Q: The sequences first. The target and the starting nanobody (VHH) are below, each numbered straight along the chain shown, not by an antibody scheme. What is this target?
Target, thioesterase PaaD (possibly one domain of it): MSTGSITAREMFDADQASQALGIEISELAPGSATVTVTVGETMVNGHGITHGGYVFLLADTAFALACNGYEDSAVAARADIRFLRPTRLGDTLTAVATEKARGGRSGIYDVTVRNGNTVVAEFRGDSRTITR
Starting nanobody: QVQLQESGGGLVQAGGSLRLTCALSERFRNANRLGWFRQPPGKEREFVASLRRNGGTTHYTDSVKGRFTISRDNAENTLYLQMNSLKTEDTAVYYCAAGSFTKVTTAESYSYWGQGTQVTVSS

Structure prediction before any mutation:
Amino acid sequence: MSTGSITAREMFDADQASQALGIEISELAPGSATVTVTVGETMVNGHGITHGGYVFLLADTAFALACNGYEDSAVAARADIRFLRPTRLGDTLTAVATEKARGGRSGIYDVTVRNGNTVVAEFRGDSRTITR
Amino acid sequence: QVQLQESGGGLVQAGGSLRLTCALSERFRNANRLGWFRQPPGKEREFVASLRRNGGTTHYTDSVKGRFTISRDNAENTLYLQMNSLKTEDTAVYYCAAGSFTKVTTAESYSYWGQGTQVTVSS
């Protein structure tokens, strides 16, 4: 396991929302991150299908970790998601964030969310470093 | 402020039992991974046991399987290590730890540590 950024790790350790859902980090390095979650009862609708907002939150968490793997803190400037397949109670989802471009104060990150080997969502986030 | 506080260590004869307690501050109520490590005299800190908050999945190092049990009391916000059939090689400073990484057997996966409690097993 990579120990790339103490700032990203510290940000996640303070994230009560992500921890309450059971989101865990399996890989962390500057510009990349992998997180997992098992879909719980509080995350599904009446048909047992995961609310898209939680899939977005998982992807957003991976994005935030990846872009905060450098010295300067970064915030989201824009994000979008394409939901490709439903997921259900008990599924374990993996979100992998990869940096696609970084220049000046801006970064672009793609996050692929998988249920096993099946891609269930694609996410793109634009980051911006913040000035202290 | 103290975030993780171990207690319950002491001197015990081989074959005996001890129960270690780790009091968790409120910030760790939702911690996904809790664990126990130990540092034997003159050796590196080594993994003992871990507990996943969701599902309660546990892992143990081979040398303690069947003798040690990790558990958590959510109401008291307390992590335990029940240590039975103690051996002299169990002598160590025992540390509780909290983290959020999926790999549980490596000290680097845990960001927060207690001060440690000494366990001494005499023959």
């Amino acid at each position: 396991m990579s120990t790339g950024s103490i700032t990203a790790r510290e940000m996640f350790d303070a994230d009560q929302a992500s921890q309450a859902l059971g989101i865990e980090i399996s890989e962390l390095a500057p510009g990349s991150a992998t997180v997992t979650v098992t879909v719980g009862e509080t995350m599904v609708n009446g048909h047992g299908i995961t609310h898209g907002g939680y899939v977005f939150l998982l992807a957003d968490t991976a994005f935030a970790l990846a872009c905060n793997g450098y010295e300067d803190s970064a915030v989201a400037a824009r994000a979008d998601i394409r939901f490709l397949r439903p997921t259900r109670l008990g599924d374990t989802l993996t979100a992998v964030a990869t940096e696609k471009a970084r220049g000046g104060r801006s970064g672009i990150y793609d996050v692929t969310v998988r249920n096993g080997n099946t891609v269930v969502a694609e996410f793109r986030g634009d980051s911006r470093t913040i000035t202290r | 402020q103290v975030q993780l506080q171990e207690s319950g260590g002491g001197l015990v004869q081989a074959g005996g039992s001890l129960r270690l307690t780790c009091a968790l501050s409120e910030r760790f109520r939702n911690a996904n991974r809790l664990g126990w490590f130990r540092q034997p005299p003159g050796k590196e800190r080594e993994f003992v046991a871990s507990l996943r908050r969701n599902g309660g999945t546990t892992h143990y190092t081979d040398s303690v399987k069947g003798r040690f049990t990790i558990s958590r009391d959510n109401a008291e916000n307390t992590l335990y290590l029940q240590m039975n059939s103690l051996k002299t090689e169990d002598t160590a400073v025992y540390y509780c730890a909290a983290g959020s990484f999926t790999k549980v057997t490596t000290a680097e996966s845990y960001s927060y540590w207690g001060q440690g409690t000494q366990v001494t097993v005499s023959s």

A: PaaD is a bacterial thioesterase linked to the breakdown of phenylacetic acid. Everything here about structure, contacts or ranking comes from computation, not from a laboratory measurement, so whether any of these designs really binds is unknown.

Q: What does the binding site look like, and how does the starting nanobody meet it?

A: The site combines target helix residues (R9, F12, D13, A14, Q16, Q19, A20, L21), strand residues (E24, I25, S26, L28, T36) and the loop residue G22. It offers acids at D13 and E24, polar glutamines, and a greasy patch around F12, I25 and L28. In the starting model, binder CDR1 and CDR2 cover Q16 to E24, with R33 and R52 both forming salt bridges to target E24. R53 hydrogen-bonds to the backbone of Q19 and A20. In CDR3, S100 and T102 pair backbone to backbone with I25, F101 sits among M1, R9, I25 and L28, and Y112 lies against D13.

Q: Take N54V in CDR2 with Y112F in CDR3. One swaps a polar side chain for a greasy one, the other removes a hydroxyl. How does the variant do?

A: It ranks higher than the start, so both mutations are carried forward. N54 has only slight contact with target L21 and G22, and V54 keeps just the touch on G22. F112 still lies against D13, as Y112 did. Binder N32 also gains hydrogen bonds to Q19. The hydroxyl on Y112 was perhaps not needed, but the two mutations came together, so neither can be credited alone.

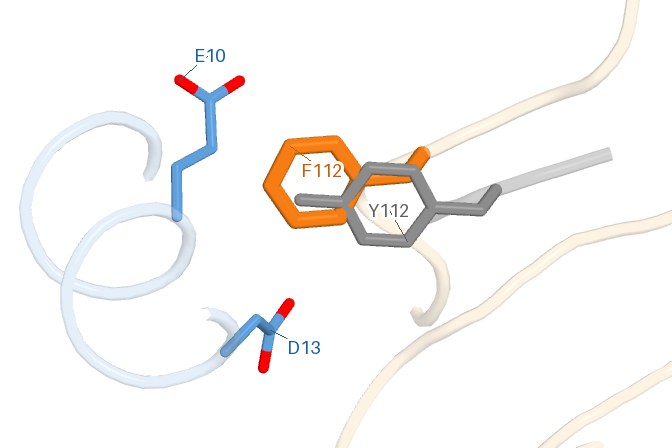
Close-up of Y112F, with the old side chain gray, the new one orange, and target residues E10 and D13 blue. Here and below, any dashes link polar atoms that lie close in one sampled model; a bond that most other predictions lack is treated as absent in the text.

Q: Now R52K in CDR2, where R52 faces target E24, plus S109N in CDR3, near R9. Does the pair help?

A: The modelled interface improves, and K52 and N109 join the best design so far. K52 keeps the salt bridge to E24, as expected when one positive side chain replaces another. N109 makes the same glancing contact with R9 that S109 did. Elsewhere N32 loses its hydrogen bonds to Q19, and S100 loses one to D13, so the contacts do not explain the gain, nor do they say which mutation matters.

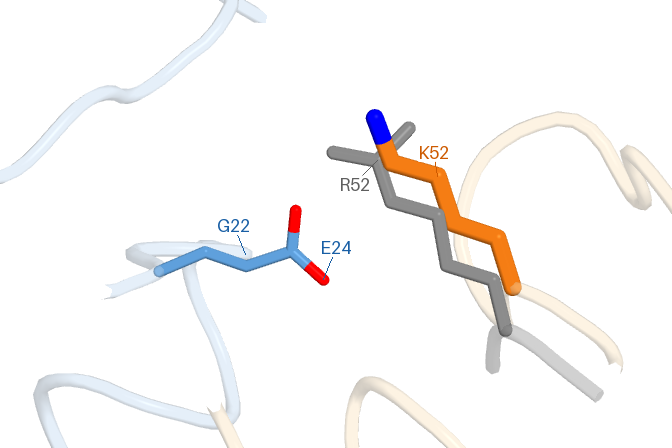
Close-up of R52K, with target residues G22 and E24.

Q: T102 in CDR3 lies against target E24 and S26 while its backbone pairs with I25. What about T102M, a longer and greasier side chain?

A: This variant ranks far lower, and T102 stays. Oddly, the listed contacts survive: M102 still touches E24 and S26 and keeps the backbone pairing with I25, while N32 and S100 even gain hydrogen bonds to Q19. The contacts therefore do not account for the drop. Methionine's extra bulk may fit poorly here, but that is only a guess.

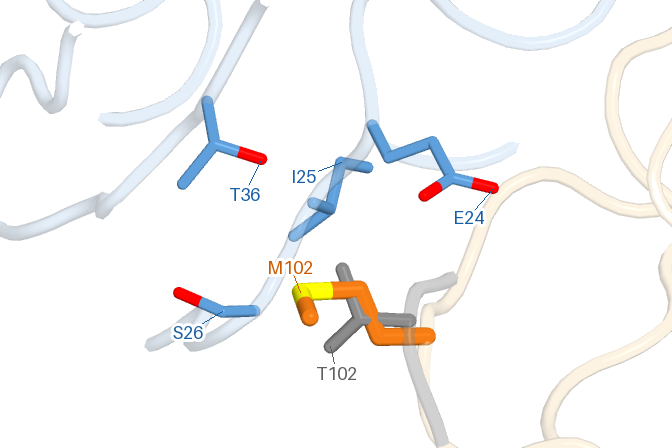
Close-up of T102M, with target residues E24, I25, S26 and T36.

Q: N32 in CDR1 sits against target Q19, G22 and E24, and its side chain hydrogen-bonds to the backbone of I23. What happens with N32Y, which brings in a large aromatic ring?

A: By the model, it is far less likely to bind, so N32 is kept. The prediction no longer settles on a trustworthy placement for Y32, and the contacts of N32 cannot be counted on. A likely reason is size: tyrosine is much bulkier than asparagine, and this spot is already crowded with target residues.

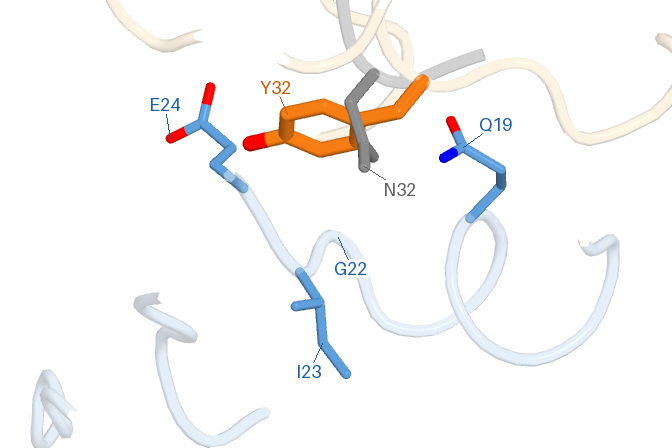
Close-up of N32Y, with target residues Q19, G22, I23 and E24.

Q: Consider two CDR1 mutations together: R27A, which removes a long charged side chain near target Q16, and N30Q, which lengthens a polar one beside A20. How do they fare?

A: The modelled interface deteriorates, and neither is kept. A27 loses the backbone hydrogen bond that R27 made to Q16, while Q30 still rests against A20. Nearby, N32 loses its bond to the I23 backbone and its contact with E24, and R53 loses contact with A20. The damage may spread through the neighbours, but this pair cannot show which mutation starts it.

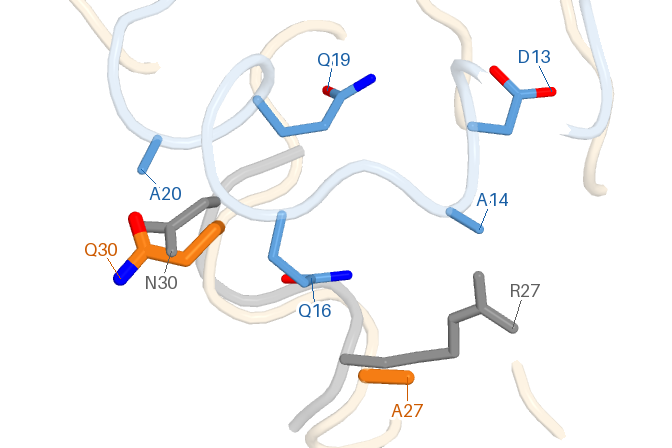
Close-up of R27A and N30Q, with target residues D13, A14, Q16, Q19 and A20.

Q: Back to position 52, where K52 now holds the salt bridge to target E24. What does K52E do?

A: It ranks far lower, so K52 stays. The model has no reliable placement for E52, and the salt bridge is gone. Charge offers a plain explanation: E52 and E24 are both negative and should repel each other.

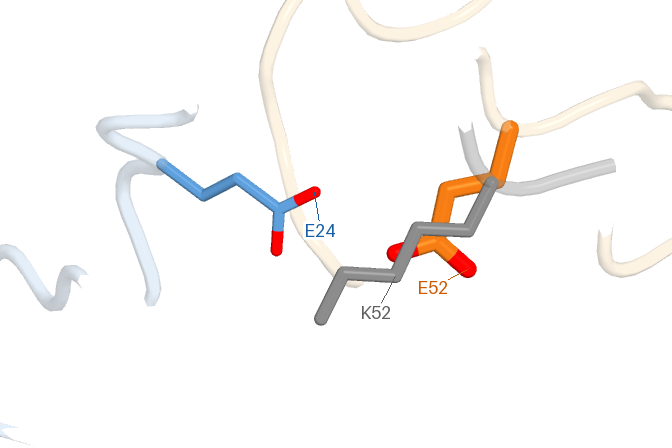
Close-up of K52E, with target residue E24.

Q: What of A31S in CDR1, close to Q19, with E108Y in CDR3, where the binder backbone bonds to target R9?

A: The ranking hardly moves, and the best design so far is unchanged. S31 grazes Q19 just as A31 did. Y108 keeps the backbone hydrogen bond to R9 and adds side-chain contact with it, while R53 loses its contact with A20. Since the bond at 108 comes from the backbone, it is unsurprising that it survives a new side chain.

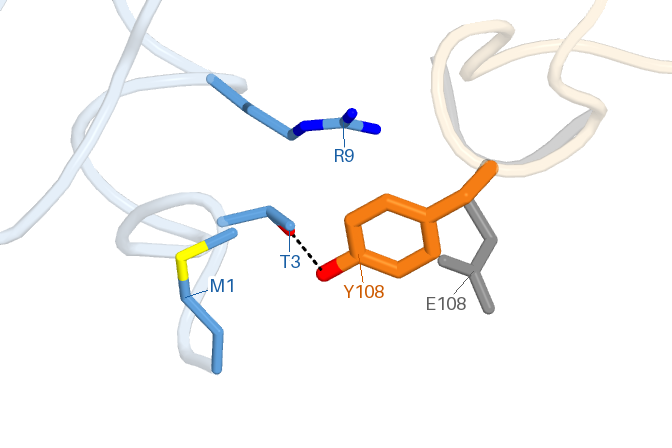
Close-up of E108Y, with target residues M1, T3 and R9.

Q: R33 in CDR1 also forms a salt bridge with E24, alongside K52. How about R33I, which trades that charge for a greasy side chain?

A: This variant is more likely to bind, by the model, and I33 is carried forward. I33 rests against E24 without a salt bridge, while K52 keeps its own and gains closer contact. N32 swaps its bond to the I23 backbone for a backbone hydrogen bond to Q19, and V54 now sits against G22. N32 and T102 both lose contact with E24. One inference is that a single positive partner is enough for E24.

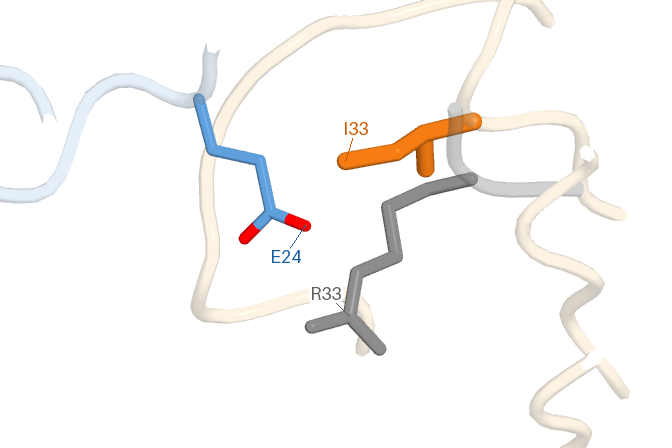
Close-up of R33I, with target residue E24.

Q: R29 in CDR1 sits at the edge of the site, near target Q16. Does R29I change anything?

A: Essentially nothing: the variant ranks level with the best design so far, which keeps R29. Both side chains make only marginal contact with Q16, so a change of charge and shape has little to act on.

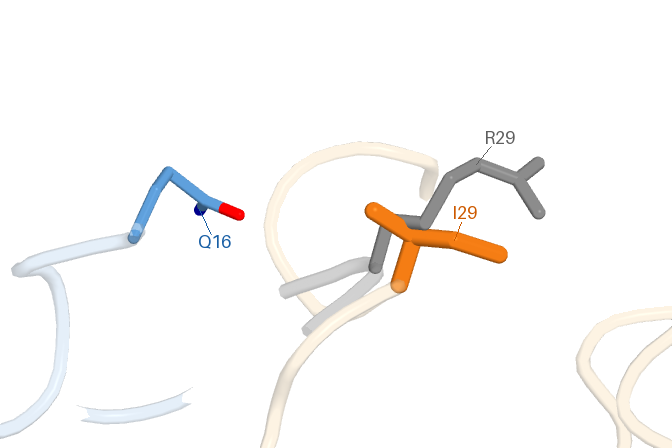
Close-up of R29I, with target residue Q16.

Q: With I33 in place, what does K52I do to the remaining salt bridge with E24?

A: It ranks lower, and K52 is retained. K52 both bonds to E24 and lies against it, whereas I52 only grazes it. Isoleucine has no charge to offer an acid, which probably explains the loss.

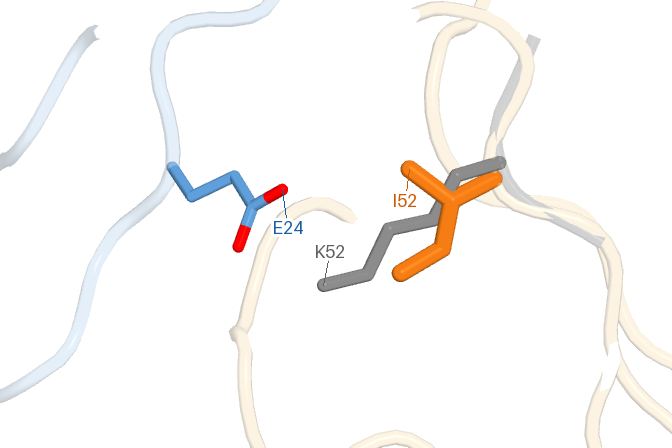
Close-up of K52I, with target residue E24.

Q: Suppose R29N and N32Y go in together, both in CDR1. N32 now makes a backbone hydrogen bond to Q19 and sits against G22. What is the result?

A: The modelled interface deteriorates badly, and both mutations are dropped. Neither N29 nor Y32 gets a dependable placement. N32Y also fails by itself in the earlier background, so the bulk of Y32 is the likelier culprit, though R29N is never tested alone.

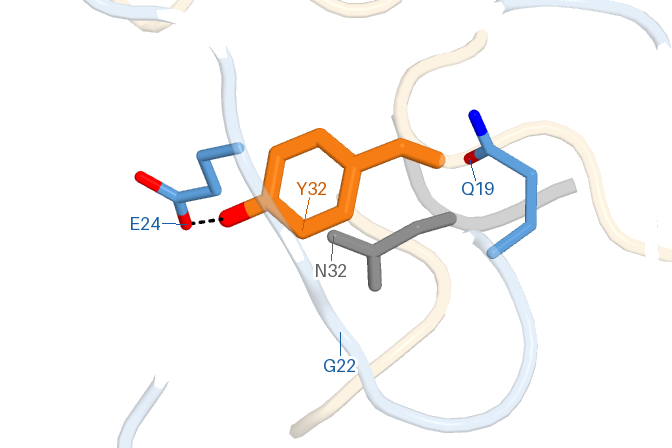
Close-up of N32Y, with target residues Q19, G22 and E24.

Q: And R27K, which keeps the positive charge at a CDR1 position near target A14 and Q16?

A: The variant is about as likely to bind, by the model, so R27 stays. R27 has only light contact with A14 and Q16, while K27 makes a backbone hydrogen bond to Q16. That added bond brings no predicted gain, and swapping one positive side chain for another is a mild change.

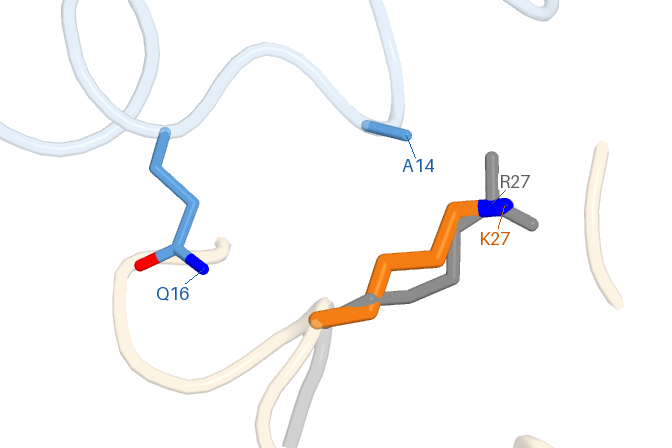
Close-up of R27K, with target residues A14 and Q16.

Q: F112 in CDR3 lies against target E10, D13 and A14. What does F112H do, putting a polar ring there?

A: The variant ranks higher, and H112 is carried forward. H112 still rests against D13 and now hydrogen-bonds to it, though contact with E10 and A14 is lost. N109 also gains a backbone hydrogen bond to R9. A polar ring probably suits an acid better than a purely greasy one.

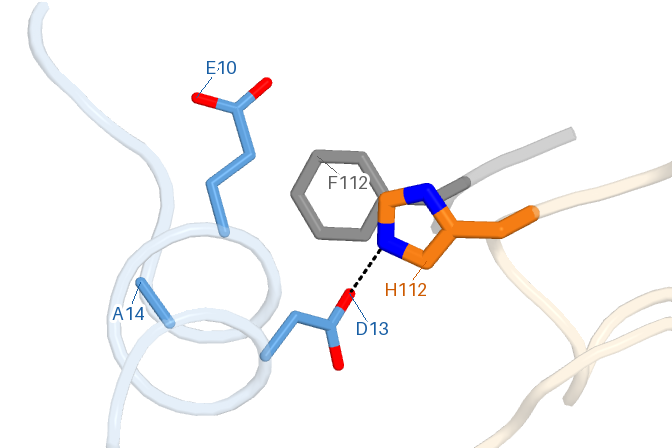
Close-up of F112H, with target residues E10, D13 and A14.

Q: S111 in CDR3 hydrogen-bonds to target R9 and D13. What if S111G strips its side chain away?

A: No real change in rank, and S111 stays. G111 merely brushes D13, and N109 loses its backbone bond to R9. The predictions evidently put little weight on these bonds, perhaps because polar contacts at the surface can be replaced by water.

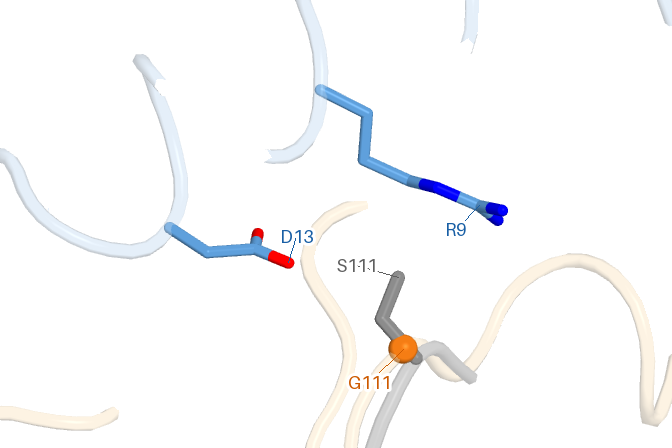
Close-up of S111G, with target residues R9 and D13.

Q: N30 in CDR1 hydrogen-bonds to target Q16 and sits against A20. How does the greasy N30L compare?

A: It comes out roughly even, so N30 is kept. L30 loses the bond to Q16 and makes only light contact with Q16, Q19 and A20. The position seems tolerant in the model, at least of this swap.

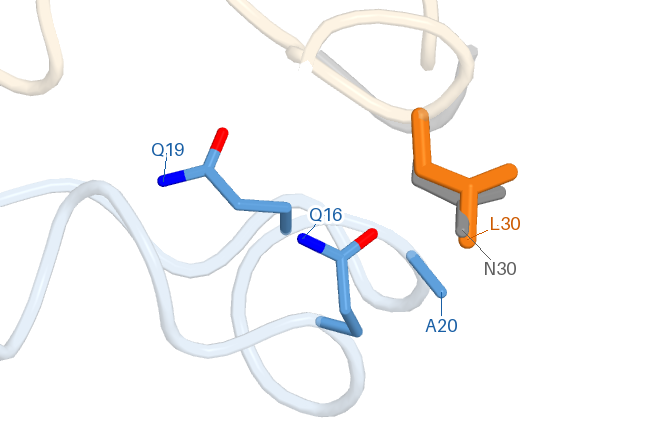
Close-up of N30L, with target residues Q16, Q19 and A20.

Q: How about G55R in CDR2, where G55 has no steady contact with the target, combined with S111A in CDR3?

A: The two together leave the ranking about where it was, and neither is adopted. R55 reaches T38, bonding to it and resting against it, and V54 gains contact with L21. A111 loses the bonds S111 made to R9 and D13. Gains and losses may offset each other, but the pair cannot prove it.

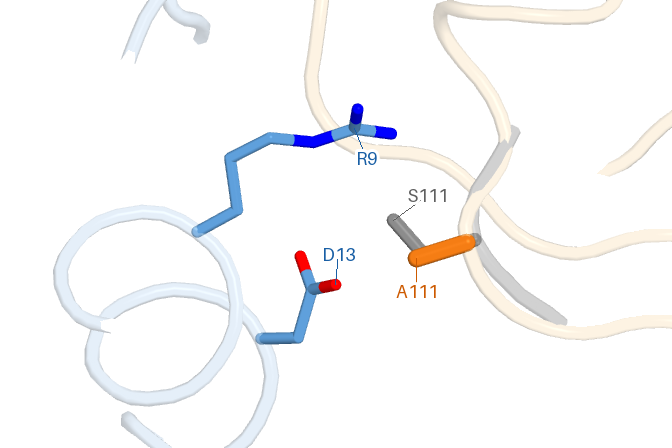
Close-up of S111A, with target residues R9 and D13.

Q: Which design stands as the overall best, and how does it compare with the start?

A: It is the variant that took in F112H. Against the start it carries R33I, R52K, N54V, S109N and Y112H, and it ranks far higher, with a confidently modelled interface.
Final nanobody: QVQLQESGGGLVQAGGSLRLTCALSERFRNANILGWFRQPPGKEREFVASLKRVGGTTHYTDSVKGRFTISRDNAENTLYLQMNSLKTEDTAVYYCAAGSFTKVTTAENYSHWGQGTQVTVSS

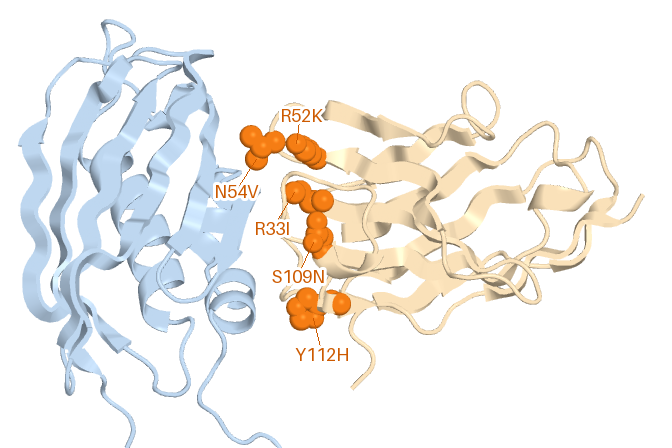
The whole final complex, with the target pale blue, the binder pale orange, and the side chains that differ from the start shown as orange spheres.

Q: So what does this target want from a binder?

A: The predictions favor one positive side chain facing E24, at position 52. Lysine serves there, isoleucine is worse and glutamate far worse, while position 33 does better greasy than charged. Position 32 favors a small polar asparagine, and tyrosine is best avoided. T102 should stay, since methionine is heavily penalized for reasons the contacts do not show. At 112, a ring that can also hydrogen-bond to D13 looks best.

The backbone pairing of S100 and T102 with I25, F101 against R9, I25 and L28, and R53 on the backbone of Q19 and A20 run through the final model too. They look like the frame of the interface, though S100, F101 and R53 were never varied. Positions 29, 30 and 111 tolerate some single changes, and 27 accepts lysine, but R27A with N30Q is worse, so caution is wise there. The gains that came with N54V and S109N stay unassigned, because each arrived with a partner.